Nanobody variants against a Bacillaceae DUF3813 domain-containing protein

The target was a DUF3813 domain-containing protein from Bacillaceae, with this sequence: MRNELFGRAKKAVELAYNSNGSQPELIAKARNELSSAFANSTIAEQAQLHQMQDLLDSLENSIQIE

The starting nanobody, numbered sequentially along its chain, was: QVQLQESGGGLVQPGGSLRLSCAASGFTGDFKFSSWVRQAPGEGREWVSTINLDGSLTWYADSVEGRFTIARDNVKNTLYLLMDSLKSDDTAVYYCARDPSDSFGPGRWYWGQGTQVTVSS

The two are predicted to dock like this:
């Protein structure tokens, strides 16, 4: 079953990664989309949302080679 | 410690295909995330694709979606990037970056040495 909020959260993480972390507003938006998706997710989707949160945290905490 | 080595790069004509590999050594566990990142001459690094531990989630940069496929073989502990329909804009050094599954919170990404991909006629 597809969850529209799950899909938006996944896309928002993708957009943040496309910017290579150079746009903090995209990271913040992705965090908000993940939070919104959690409430309407199945147990399996919630596990994947936590993985996406870890991935987003990695981007925010990492300084990629310029 | 974890050591990553990319291979499979080379010179190819536009429209061609390549398969990049990233072998891991010095580590016996799993990687919870694995990524390809590329860097063209005179540019910053560009994220290309990411895959999670069991392959159930994949992400692609807009510039490569539909042409590149990320895959992993957890038995061989190897990451792949299957590149089809290559264009001159894909010319870059391709790096693999992998995050061990025992990481908590922000990942501790390990990086390979890179493999050159050149697309020219």
């Amino acid at each position: 079953m597809r969850n529209e909020l799950f899909g938006r959260a996944k896309k928002a993480v993708e957009l943040a990664y496309n910017s290579n972390g150079s746009q903090p507003e995209l990271i913040a938006k992705a965090r908000n989309e993940l939070s919104s998706a959690f409430a309407n997710s199945t147990i399996a989707e919630q596990a994947q949302l936590h993985q996406m949160q870890d991935l987003l945290d990695s981007l925010e905490n990492s300084i990629q080679i310029e | 410690q974890v050591q990553l080595q990319e291979s499979g790069g080379g010179l190819v004509q536009p429209g061609g295909s390549l398969r990049l590999s990233c072998a891991a050594s010095g580590f016996t566990g799993d990687f919870k995330f694995s990524s390809w990142v590329r860097q063209a001459p005179g540019e910053g690094r560009e994220w290309v694709s990411t895959i999670n531990l069991d392959g159930s989630l994949t992400w692609y940069a807009d510039s490569v979606e539909g042409r590149f496929t990320i895959a992993r073989d957890n038995v061989k502990n190897t990451l792949y990037l299957l590149m089809d329909s290559l264009k001159s804009d894909d010319t870059a050094v391709y790096y693999c970056a992998r995050d061990p599954s025992d990481s908590f919170g922000p990942g501790r990404w390990y990086w390979g040495q890179g493999t050159q991909v050149t697309v020219s006629s």

All structures and binding effects described here were computed predictions, not measurements.

The first round made L57->K in CDR2, where the leucine had rested against target K10 and Q48. What this produced was much weaker predicted binding. The variant could not be placed reliably on the target. A likely reason was that lysine removed a hydrophobic contact and brought a positive charge close to that of target K10. The starting design remained the current lead.

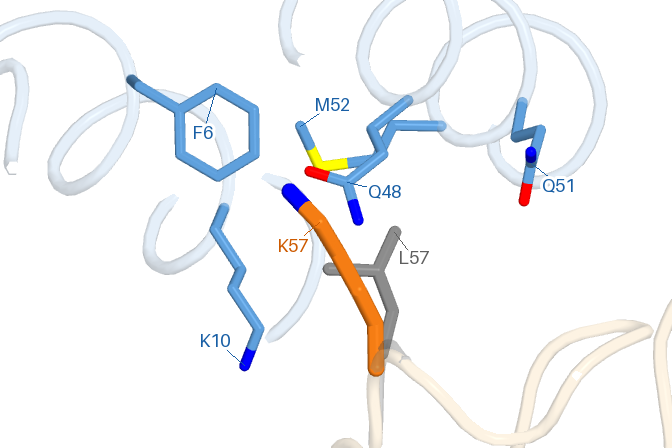
L57->K overlaid on the earlier design's pose near target F6, K10, Q48, Q51 and M52, with the old side chain gray, the new one orange and target residues blue. In every panel, a dashed line is a polar contact in that particular model; a bond that most other predictions lack is treated as absent in the text.

Round 2 tried S56->T at the neighboring CDR2 serine, which had formed a hydrogen bond with target Q48. Predicted binding was essentially unaffected, and the mutation was not kept. Threonine made the same bond, so its hydroxyl apparently stood in for that of serine while its extra methyl group added little.

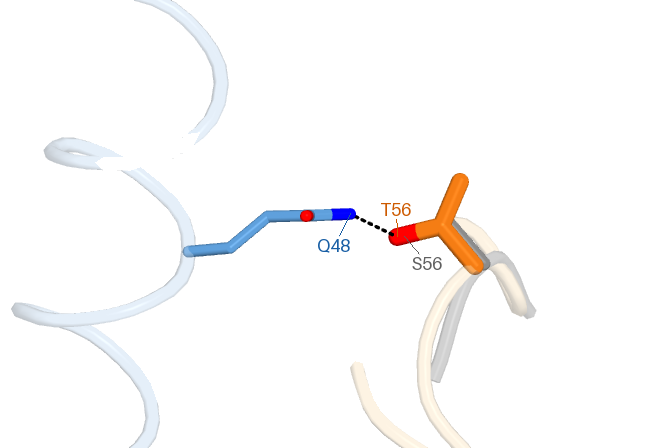
S56->T beside target Q48.

Round 3 returned to the leucine lying against target K10 and Q48, with L57->N. Introduced into the current lead, this was a large setback for predicted binding, and no dependable model of the complex emerged. Asparagine is uncharged, so repulsion could not explain both results at this position. Loss of the leucine's nonpolar surface was the more plausible common cause.

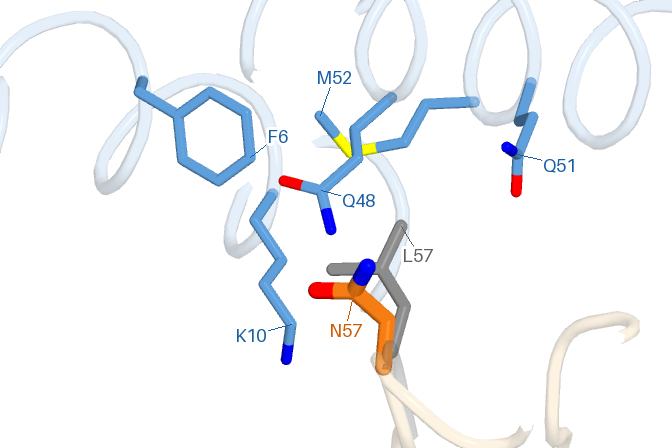
L57->N overlaid on the earlier design's pose, with target F6, K10, Q48, Q51 and M52.

In round 4, S56->V removed the hydroxyl from the residue that had bonded to target Q48. The mutation had no appreciable effect on modelled binding, and serine stayed. Valine only grazed Q48, which suggested that the hydrogen bond was dispensable in the starting design.

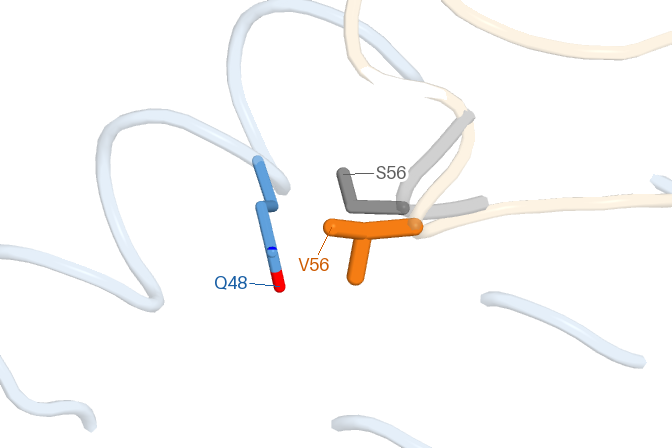
S56->V beside target Q48.

Round 5 made D99->V in CDR3, where the aspartate had only marginal contact with target S58. The model indicated improved binding, and the variant became the current lead. Valine itself had no consistent contact with the target, but binder P106 now lay against target S58 and formed a backbone hydrogen bond with it. Binder R45 also reached target E66, while binder D62 lost a backbone bond to target N18. The benefit was probably indirect, with removal of the charge letting CDR3 settle differently.

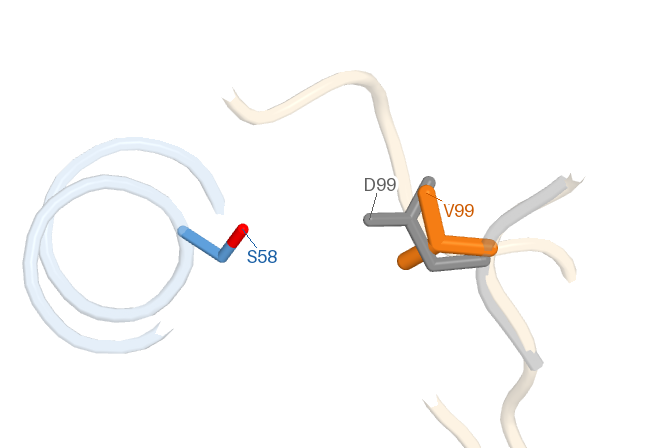
D99->V near target S58.

Round 6 introduced G105->P at a CDR3 glycine that had just brushed target D54. What resulted was about the same predicted binding, so the current lead stood. Proline made no lasting target contact. Binder P106 lost its contact with target D57 and its backbone bond to S58, and binder R45 parted from target E66, all at no evident net cost.

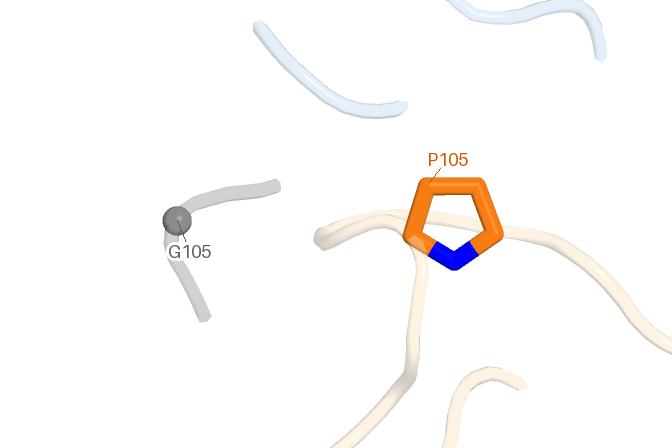
G105->P with the old binder overlaid on the new pose and no target residue close enough to draw.

Round 7 tried W109->F in CDR3, where the tryptophan had leaned on target L55 and S58. With this mutation, predicted binding improved, and F109 joined V99 in the current lead. Phenylalanine sat against target Y17 and S58. The backbone bond to S58 passed from binder P106, which no longer rested there, to binder G107. Binder K32 regained a salt bridge with target D54 seen in the starting design, and binder R45 lost contact with target E66. The smaller ring may have let the loop fit better along the target helix.

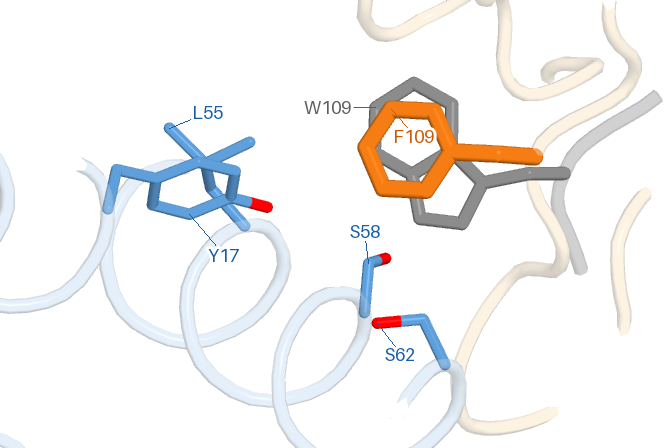
W109->F among target Y17, L55, S58 and S62.

Round 8 repeated G105->P on this new background, where the glycine still had only glancing contact with target D54. Here it was a setback for computed binding and was dropped. Proline again found no stable partner. Binder G107 lost a backbone bond to target N61, and binder P106 exchanged its packing against N61 for a backbone bond. Proline restricts the backbone and may have disfavored the loop shape adopted alongside F109.

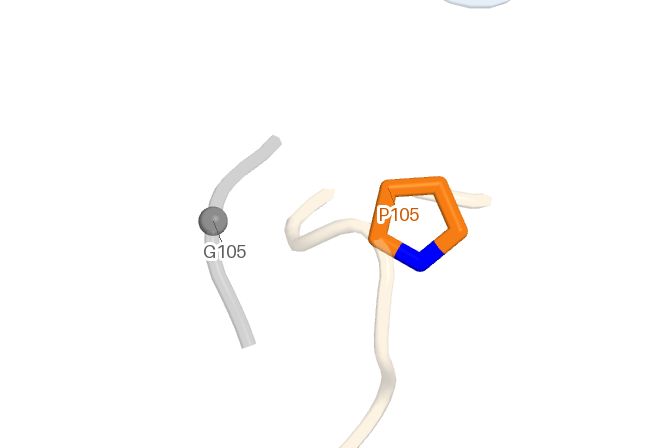
G105->P with the old binder superimposed on the new pose and no target residue within drawing range.

Round 9 made W59->F in CDR2. The tryptophan had covered target K10, V13, E14, M52 and L55 and donated a hydrogen bond to the K10 backbone. The mutation left predicted binding about the same and was not carried forward. Phenylalanine could not make that bond but covered the same residues. Binder Y60 gained a backbone bond to target E14, and binder L57 lost contact with target K10. Aromatic coverage of this patch seemed to matter more than the tryptophan's hydrogen bond.

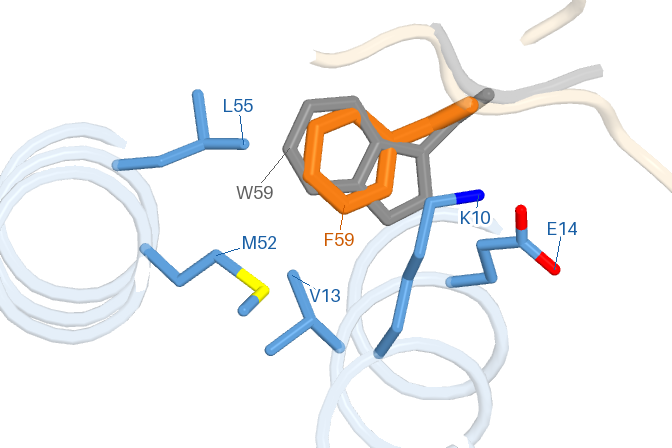
W59->F among target K10, V13, E14, M52 and L55.

Round 10 tried R108->I at a CDR3 arginine in light contact with target N61. The model returned impaired binding, and arginine stayed. Isoleucine did not engage the target consistently, and the salt bridge between binder K32 and target D54 disappeared. A branched hydrophobic residue might have shifted the loop, though the arginine's own slight contact did not explain the loss.

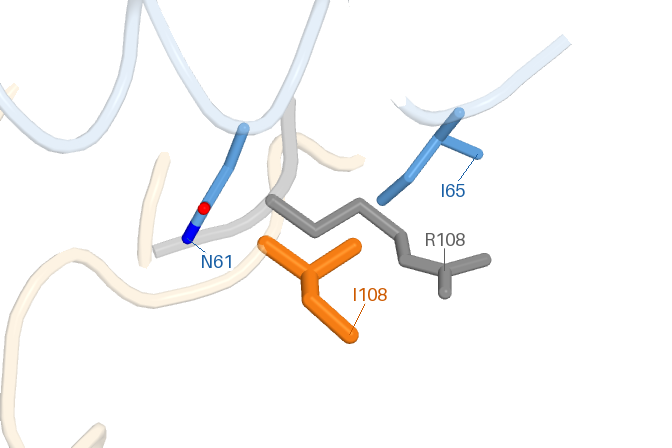
R108->I near target N61 and I65.

Round 11 made G107->S in CDR3, where the glycine had backbone hydrogen bonds to target S58 and N61. What the mutation produced was weaker predicted binding, and it was set aside. Serine kept only the N61 bond. Binder V99 gained contact with target S58, and binder F109 with target L55 and S62, but binder R45 lost its backbone bond to target N20 and binder L57 left target F6. Serine appeared to disturb the fit without adding a side-chain bond in return.

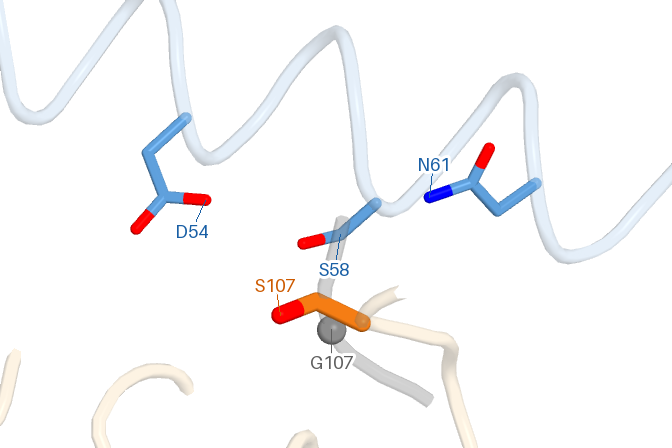
G107->S beside target D54, S58 and N61.

Round 12 applied W59->Y to the tryptophan that spanned target K10, V13, E14, M52 and L55 and bonded to the K10 backbone. Predicted binding suffered badly, leaving the current lead unchanged, and the variant's placement was too uncertain to assign contacts. Since phenylalanine had been tolerated on the same background, the likely problem was tyrosine's hydroxyl, which may have been crowded or left without a partner in a largely nonpolar patch.

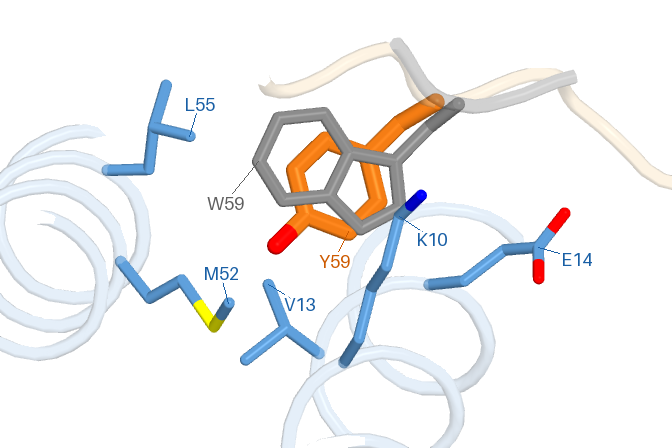
W59->Y among target K10, V13, E14, M52 and L55.

Round 13 tried G107->N at the glycine with backbone bonds to target S58 and N61. In this binder the mutation was an improvement for predicted binding, and it entered the current lead alongside V99 and F109. Asparagine kept the N61 backbone bond, hydrogen-bonded to target D54 and S58, and nestled against S58. Binder R108 now rested on target N61, and binder F109 gained a backbone bond to target S62. Against that, binder D102 came near the like charge of target D54, and binder L57 and P106 lost contact with target F6 and N61, respectively. The amide probably reached polar partners that the shorter serine could not.

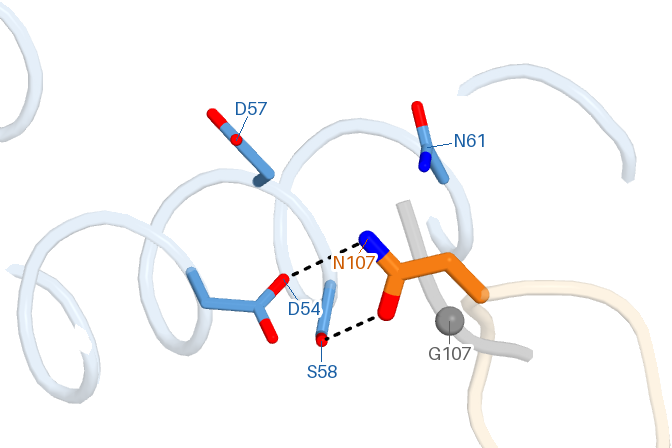
G107->N beside target D54, D57, S58 and N61.

Round 14 brought G105->P into this lead, in which the glycine had no persistent target contact. The mutation weakened modelled binding and was not kept. Proline also stayed clear of the target. Binder R108 lost contact with target N61, as did binder W59 with target V13. Binder D102 moved away from target D54, but another acidic pair, binder E65 and target E14, drew close. As in round 8, the loop may have needed glycine's flexibility.

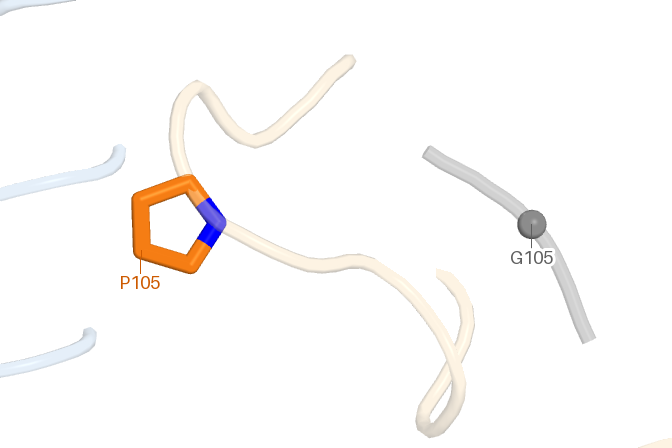
G105->P with the old binder placed on the new pose and no target residue near enough to show.

Round 15 made W59->D, replacing the ring that lay across target K10, V13, E14, M52 and L55. The model indicated severely impaired binding and gave no trustworthy arrangement of the complex. Aspartate presumably left the hydrophobic patch uncovered while putting a negative charge near target E14. Tryptophan was retained.

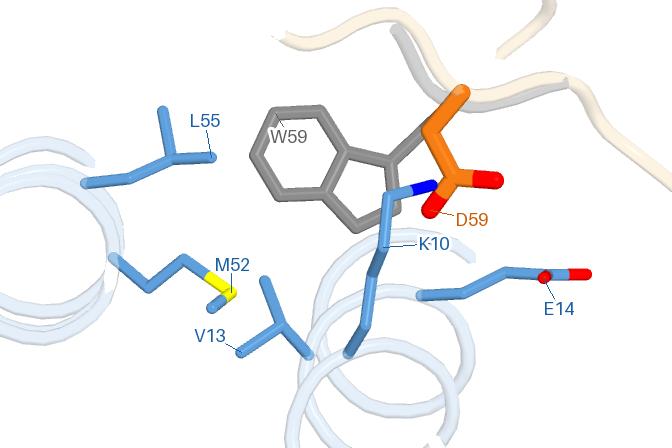
W59->D overlaid on the earlier design's pose, with target K10, V13, E14, M52 and L55.

Round 16 repeated W59->Y with binder N107 now present, the tryptophan still covering the same patch and bonding to the target K10 backbone. What it produced was again much weaker predicted binding. Tyrosine touched target K10, V13, E14 and L55 but lacked the M52 contact and the hydrogen bond. Binder S56 lost its bond to target Q48, binder L57 left target K10, and framework W47 shifted from target E14 toward N20 and L59. Accommodating the hydroxyl seemed to displace CDR2 more broadly.

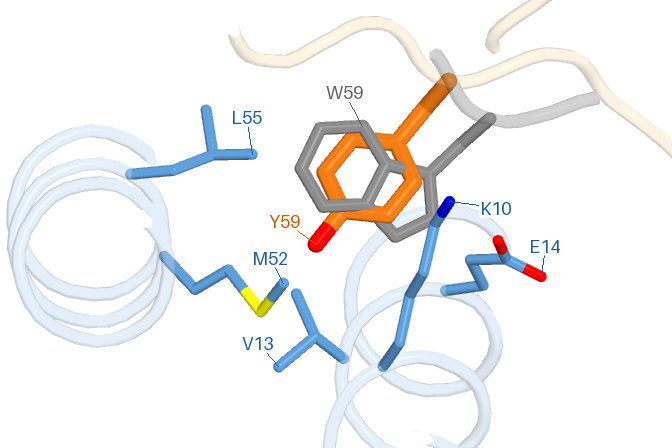
W59->Y with target K10, V13, E14, M52 and L55.

Round 17 tried S56->L at the serine hydrogen-bonded to target Q48. Computed binding suffered greatly, and serine stayed. Leucine only skimmed Q48, but the same had been true of the tolerated valine, so the contacts did not explain the drop. Leucine may have been too large for the site, or the current lead may have depended on this position more than the starting design had.

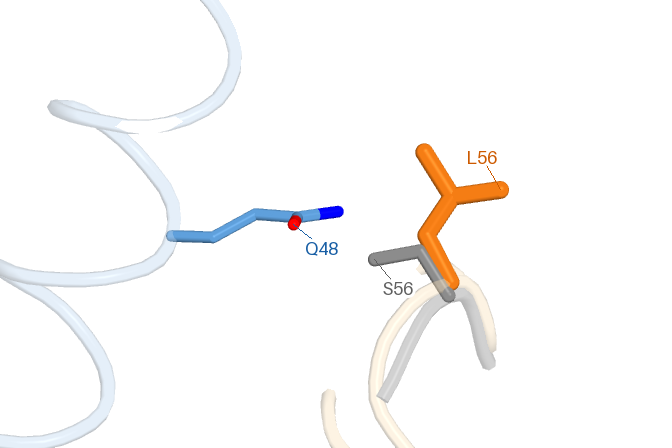
S56->L beside target Q48.

Round 18 made F33->L in CDR1, where the ring had pressed against target Q51, D54 and L55. The mutation was a setback for predicted binding and was dropped. Leucine kept D54 and L55 but no longer reached Q51. Binder L57 gained contact with target F6 and M52, while binder R45, W59 and D62 lost their interactions with target N20, V13 and K11, respectively. Binder E65 also approached the like charge of target E14. The smaller side chain probably supported the binder's orientation less well than a flat ring.

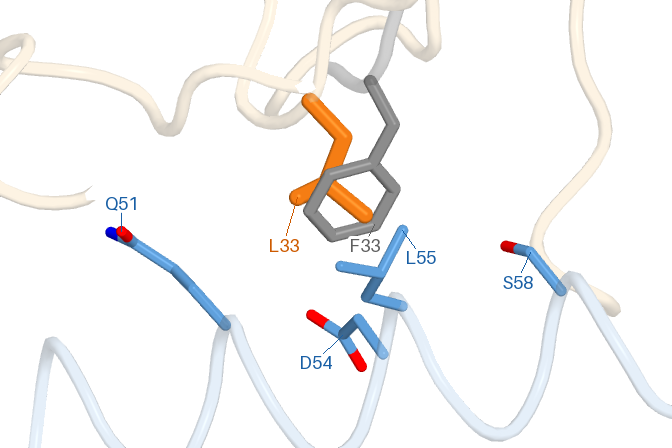
F33->L among target Q51, D54, L55 and S58.

Round 19 applied F33->W to the same phenylalanine over target Q51, D54 and L55. The model showed essentially unaltered binding, and the current lead stood. Tryptophan lay against Q51 and L55 and hydrogen-bonded to D54, and binder R108 picked up a contact with target I65. The site seemed to accept either aromatic ring, with the new bond perhaps only replacing the lost packing against D54.

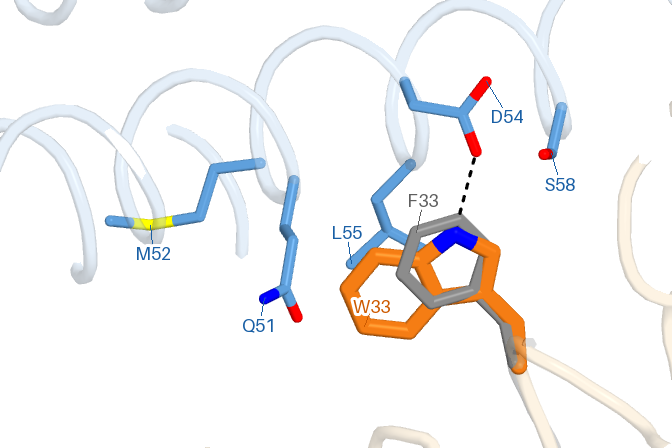
F33->W among target Q51, M52, D54, L55 and S58.

The best design overall came from round 13 and carried D99->V, W109->F and G107->N. Its predicted binding was far better than that of the starting nanobody, although its interface was modelled with only moderate confidence. Its sequence was: QVQLQESGGGLVQPGGSLRLSCAASGFTGDFKFSSWVRQAPGEGREWVSTINLDGSLTWYADSVEGRFTIARDNVKNTLYLLMDSLKSDDTAVYYCARVPSDSFGPNRFYWGQGTQVTVSS

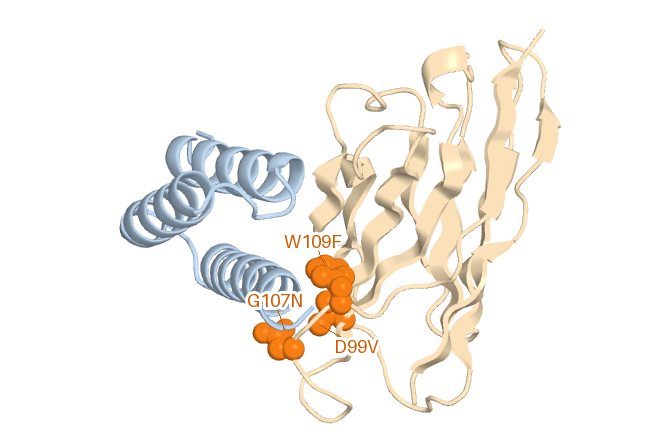
The whole final complex, with the target pale blue, the binder pale orange and the side chains changed by D99->V, G107->N and W109->F as orange spheres.

Taken together, the predictions favored hydrophobic side chains against the target's helices. Binder position 59 needed tryptophan or phenylalanine over target K10, V13, E14, M52 and L55. Position 57 did best with leucine against target K10 and Q48, and position 33 with phenylalanine or tryptophan over target Q51, D54 and L55. In CDR3, the predictions preferred valine at 99, asparagine at 107 and phenylalanine at 109. All three met target S58 in the final model, with the asparagine also bonding to target D54 and N61.

The predictions also favored keeping glycine at binder position 105, arginine at 108 and a small residue at 56. They argued most strongly against lysine or asparagine at 57, tyrosine or aspartate at 59 and leucine at 56. Leucine at 33, serine at 107, isoleucine at 108 and, once F109 was present, proline at 105 carried smaller but clear predicted costs.